# Side-chain substitutions in a minibinder against ThiS

The site on the bacterial thiamine biosynthesis protein ThiS poses a mixed chemical problem: a binder must cover exposed hydrophobic side chains while accommodating nearby charges and a glycine-rich tail. All structures and outcomes described here were computed, and none was tested experimentally.

Target sequence: MKIMKISIVLEGYLKDKYSFSPIELNYSKAVTIHKILEEAKISSADIFFIKVEDSLVKEDYFVRKSCKIKLFPIIGGG

Starting binder, 87 residues: NNNNPNVITMRDLMEFADAQMAVQGGDPEYRRLYLRLRRAYGEDPDEFLRVLDEMVDFFRRKYGKRRAEFVDALRMVRDFLARSLRQ

Here is the predicted structure of the unmutated complex.
Amino acid sequence: MKIMKISIVLEGYLKDKYSFSPIELNYSKAVTIHKILEEAKISSADIFFIKVEDSLVKEDYFVRKSCKIKLFPIIGGG
Amino acid sequence: NNNNPNVITMRDLMEFADAQMAVQGGDPEYRRLYLRLRRAYGEDPDEFLRVLDEMVDFFRRKYGKRRAEFVDALRMVRDFLARSLRQ
């Protein structure tokens, strides 16, 4: 069984707001960013940009391999 | 351009700029940038990117180090879109 390890990096105020959220999640199959945020208990309303390696993606992007996901917060309540 | 259909596009940035009018719309510098961006959208992708670069500078001047992470993120988006345009 292949286990995909997802590391979450929080930027800006997200570090404080979500200080108790898990920073690593494991999956046995492809998963959307939306699902990852739900399981990490991170509200998508706080997220403006999502960086997966060198790509900037939307919530419905499927993650298919172990990677680091960087989350950037909104500005101005957006 | 990017081989993944669910990556950020110019439409996403135009939607961001539209939403920012609620916060920045009282600032005439923002309004000028916004109108230039909207006019370029769907018509002149190189001009769209030039205006985005100016918007990065606008946010850097207005928010400075208080929101450095956001300014950096917006520049990353501009650079990503520029790379995508060239592919």

In the starting model, the binder's N-terminal loop and helices 1, 3 and 4 met the target around Phe48, Phe49, Leu56, Phe72 and Ile75. Each step was compared with the parent sequence, the best design up to that point.

## Step 1: Glu69 to Leu

Mutating Glu69 to Leu in binder helix 4 was predicted to be damaging. Glutamate had rested against target Gly12 and Pro73, whereas the variant could not be placed reliably. This position may need a polar side chain, and Glu69 was kept.

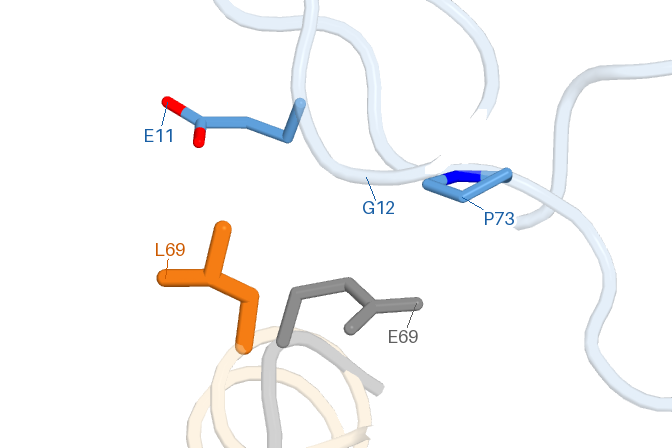
Glu69 to Leu, with the old side chain in gray, the new one in orange, and target Glu11, Gly12 and Pro73 in blue. Each close-up shows one of several predicted models, with close polar atoms joined by dashes; the text follows the consensus of the predictions, so the two can differ.

## Step 2: Ile8 to Trp

Ile8 to Trp, in the binder's N-terminal loop, was predicted to be tolerated. Tryptophan still touched target Phe49 and Leu56 and reached Lys58, but the binder shifted, losing backbone hydrogen bonds to Leu56 and Lys58. Gains and losses may have cancelled, and the mutation was not adopted.

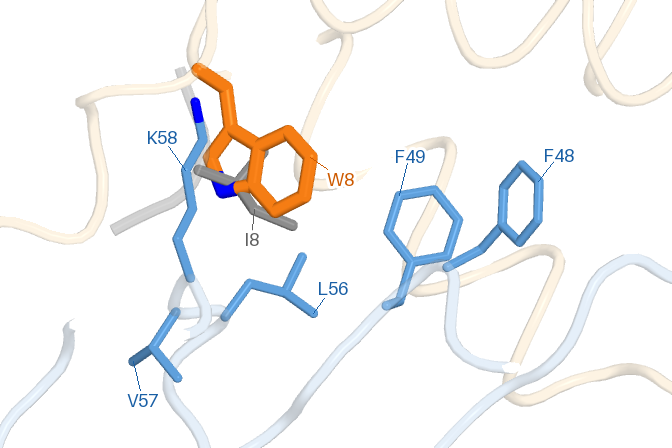
Ile8 to Trp beside target Phe49, Leu56 and Lys58.

## Step 3: Val23 to Gln

Changing Val23 to Gln in helix 1 reduced predicted binding. Valine had lain against Gly76 in the target's tail, where a longer, polar side chain may fit poorly. The variant gave no dependable complex and was dropped.

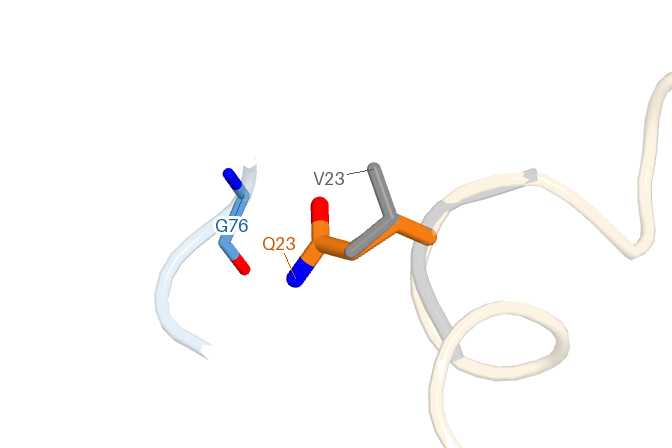
Val23 to Gln, overlaid on the earlier design's pose, near target Gly76.

## Step 4: Phe16 to Ile and Phe80 to Met

With Phe16 to Ile in helix 1 and Phe80 to Met in helix 4, predicted affinity fell. Phe16 had covered target Phe48 and Ile75, and Phe80 had met target Ser55 and Leu56. The variant's placement was uncertain and neither mutation was tested alone. Both rings were retained.

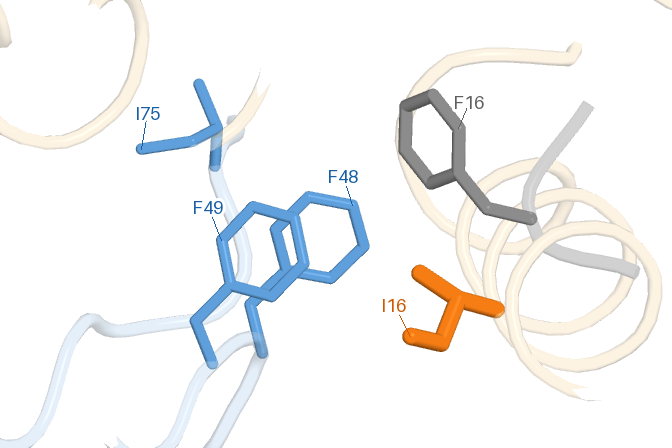
Phe16 to Ile among target Phe48, Phe49 and Ile75.

## Step 5: Ile8 to Val and Tyr63 to Val

Ile8 to Val in the loop, paired with Tyr63 to Val in helix 3, was expected to reduce affinity. Ile8 had contacted target Phe49 and Leu56, and Tyr63 target Ile75. Either shortening could have removed useful packing, but no reliable arrangement emerged. The pair was discarded.

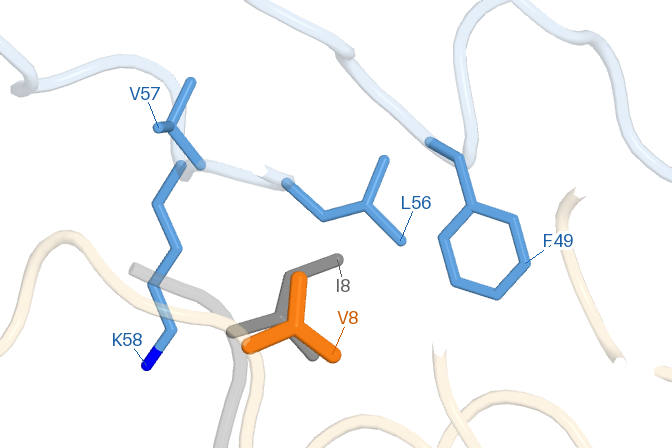
Ile8 to Val near target Phe49, Leu56 and Lys58.

## Step 6: Phe70 to Glu

The variant with Phe70 to Glu in helix 4 was predicted to bind far more tightly. Phenylalanine had leaned on target Ile75. Glutamate instead hydrogen-bonded to the backbone of target Gly12 and touched Phe72, despite the like charge of nearby Glu11. The binder shifted, bringing its Leu13 and Phe16 onto target Phe49, and this reseating may explain the gain. The variant became the parent sequence.

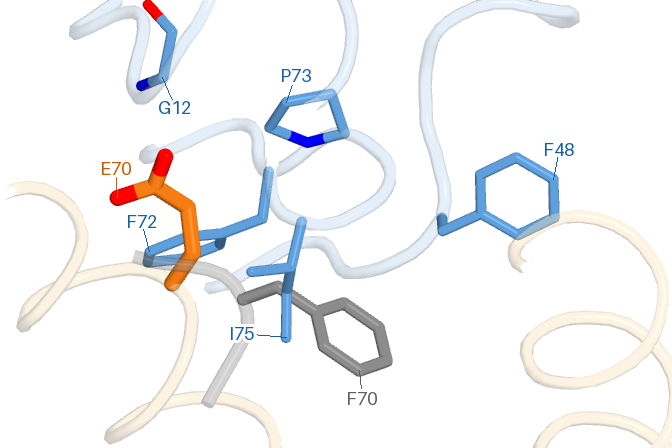
Phe70 to Glu with target Gly12, Phe72 and Ile75.

## Step 7: Glu69 to Asp

Shortening binder Glu69 to Asp made predicted affinity fall sharply. Aspartate lost the salt bridge to target Lys70 but stayed near target Glu11, suggesting that it kept the repulsion while lacking the reach for the attraction. Glu69 was retained.

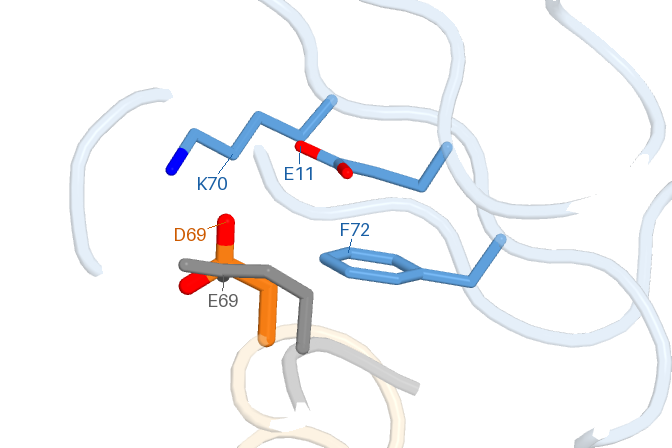
Glu69 to Asp beside target Glu11, Lys70 and Phe72.

## Step 8: Asp12 to Thr

Asp12 to Thr, in helix 1, was predicted to be severely damaging. Aspartate had formed a salt bridge with target Lys58, whereas neutral threonine only grazed Lys58 and Phe49. Losing the charge pair was the likely cost, and the mutation was rejected.

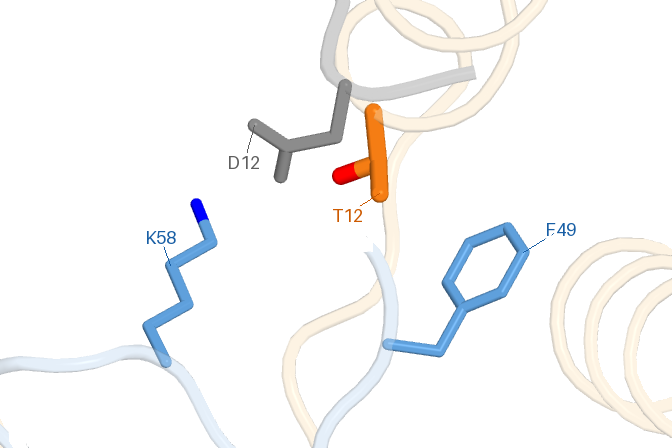
Asp12 to Thr near target Phe49 and Lys58.

## Step 9: Glu15 to Arg

Mutating Glu15 to Arg in helix 1 improved predicted binding. Both side chains made only marginal contact with target Phe48. Elsewhere, binder Ile8 moved from target Lys58 to Phe49, and binder Glu70 lost its hydrogen bond to target Gly12. These contacts did not clearly explain the gain. Arg15 was carried forward.

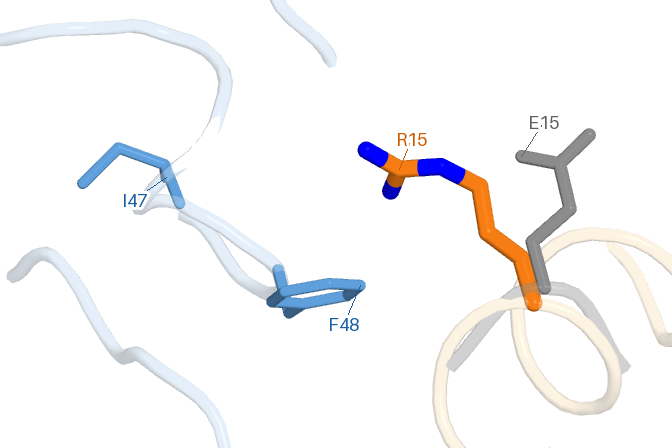
Glu15 to Arg alongside target Ile47 and Phe48.

## Step 10: Glu69 to Asp with Arg15 present

In the new parent sequence, Glu69 to Asp was again expected to reduce affinity. The salt bridge to target Lys70 disappeared while target Glu11 remained close, supporting the inference that length mattered as well as charge. Glutamate stayed.

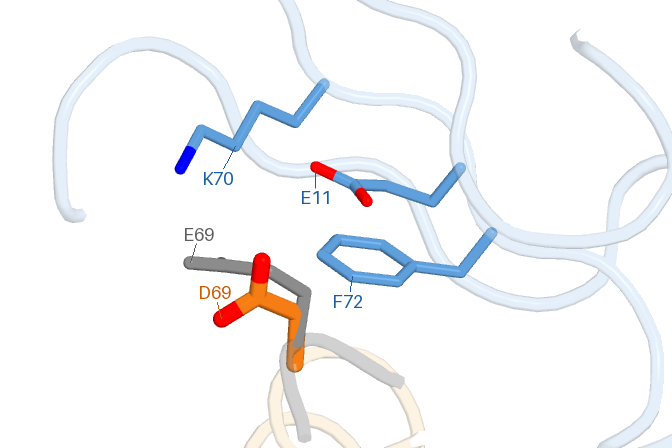
Glu69 to Asp with target Glu11, Lys70 and Phe72.

## Step 11: Ala19 to Gln

With Ala19 to Gln in helix 1, the binder was predicted to bind far more weakly. Both residues touched target Phe48, but binder Phe16 lost contact with target Ile74, and binder Glu69 lost its salt bridge. The added bulk may have disturbed the wider fit, and alanine was kept.

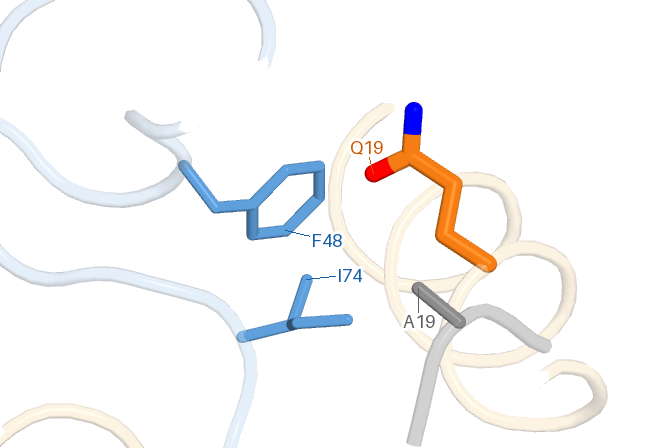
Ala19 to Gln beside target Phe48 and Ile74.

## Step 12: Leu13 to Lys

Leu13 to Lys, also in helix 1, greatly reduced predicted binding. Leucine had sat against target Phe49, which lysine scarcely reached. A charged side chain was probably a poor cover for this hydrophobic patch, and the parent sequence stood.

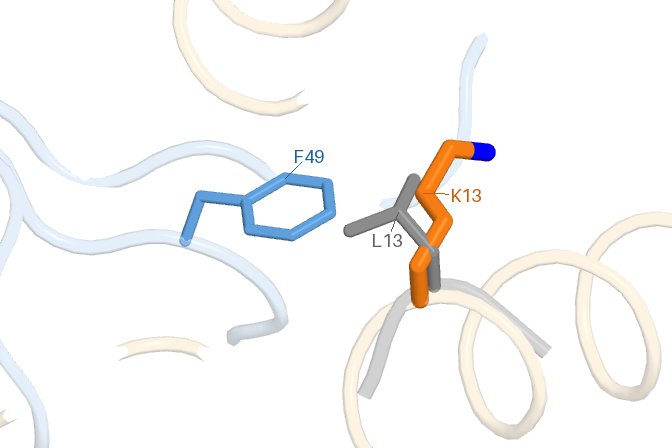
Leu13 to Lys next to target Phe49.

## Step 13: Glu70 to Phe

Returning binder Glu70 to Phe was predicted to be highly damaging. Glutamate had lain against target Gly12, and without it no convincing complex was obtained. Because the parent sequence already lacked the Gly12 hydrogen bond, that bond alone seemed unlikely to explain the preference. Glu70 was retained.

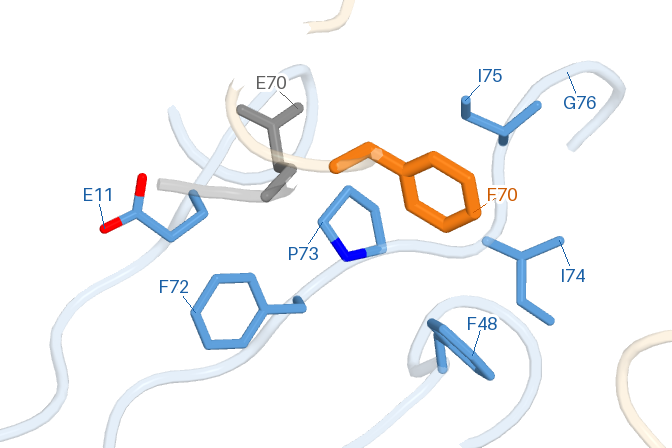
Glu70 to Phe among target Glu11, Phe72, Pro73 and Ile75.

## Step 14: Phe59 to Ile

After mutation of Phe59 to Ile in helix 3, predicted affinity fell. Isoleucine still reached target Ile75, but binder Val71 no longer did, and binder Ile8 and Leu13 withdrew from target Phe49. The ring, which may support the surrounding packing, was kept.

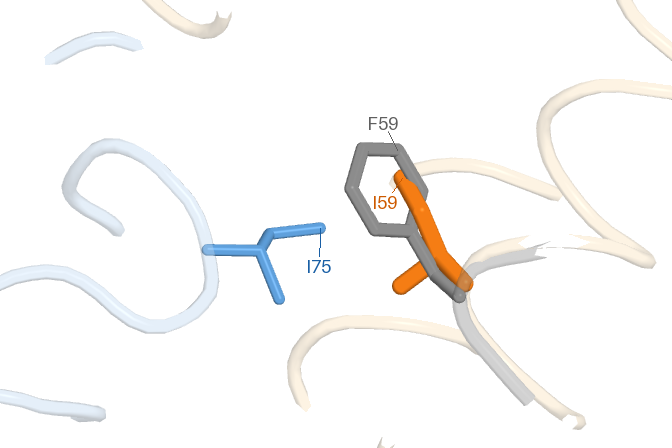
Phe59 to Ile next to target Ile75.

## Step 15: Val71 to Ile and Val77 to Ala

Together, Val71 to Ile and Val77 to Ala in helix 4 were predicted to be advantageous. Ile71 maintained contact with target Ile75, while Ala77 stayed on target Phe49 but released Leu56. Binder Ala73 also reached Phe49, so the helix may have settled more snugly. Neither mutation could be credited alone, and both entered the parent sequence.

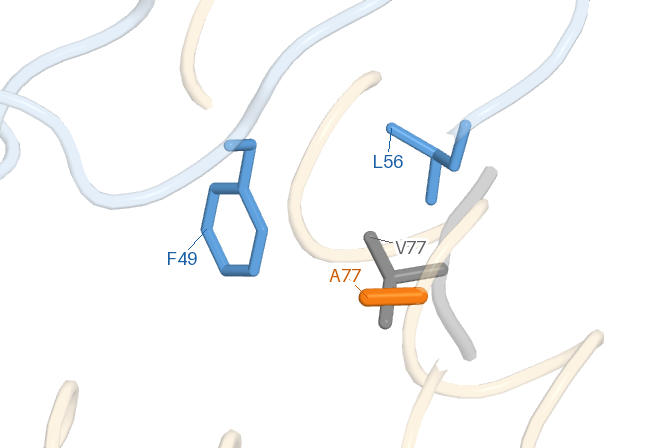
Val77 to Ala with target Phe49 and Leu56.

## Step 16: Asn4 to Asp and Leu74 to Phe

Asn4 to Asp in the loop and Leu74 to Phe in helix 4 left predicted binding essentially unchanged. Neither residue at position 4 engaged the target consistently. Phe74 kept leucine's contact with target Phe49 but not with Ile75. The pair was not adopted.

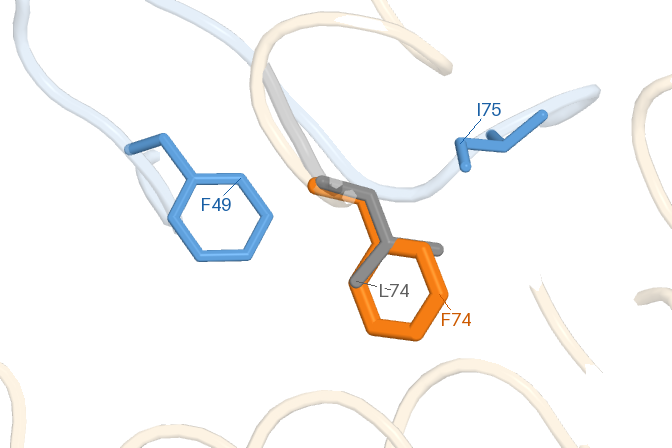
Leu74 to Phe near target Phe49 and Ile75.

## Step 17: Val7 to Ile

Val7 to Ile, in the binder's loop, was predicted to be tolerated. Both residues merely brushed target Lys58, so the extra carbon probably had little to act on. The parent sequence was kept.

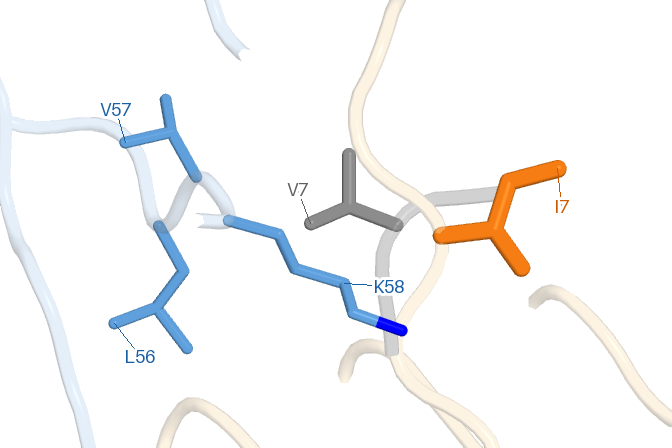
Val7 to Ile beside target Leu56, Val57 and Lys58.

## The resulting design and the target's preferences

The best design came from step 15 and combined Glu15 to Arg, Phe70 to Glu, Val71 to Ile and Val77 to Ala. It was predicted to bind far more tightly than the starting binder, through a confidently modelled interface.

Final sequence: NNNNPNVITMRDLMRFADAQMAVQGGDPEYRRLYLRLRRAYGEDPDEFLRVLDEMVDFFRRKYGKRRAEEIDALRMARDFLARSLRQ

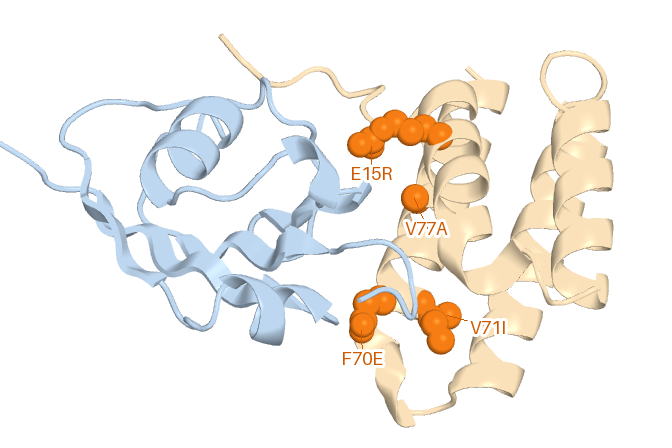
The final complex, with the target in pale blue, the binder in pale orange and side chains that differ from the start as orange spheres.

The predictions favored a hydrophobic center, with binder Leu13, Phe16 and Leu74 on target Phe49, and binder Phe16, Phe59, Tyr63 and Ile71 around target Ile75. They preferred compact side chains nearby: Ala19 against target Phe48, Val23 against target Gly76 and, at least alongside Ile71, Ala77 against target Phe49.

At the rim, they favored acids that reach the target's lysines, Asp12 for Lys58 and Glu69 for Lys70, together with Glu70 near target Gly12 and Arg15 near target Phe48. They argued against shortening or removing these acids, enlarging Ala19 or Val23 to glutamine, charging position 13 or removing the ring at position 59.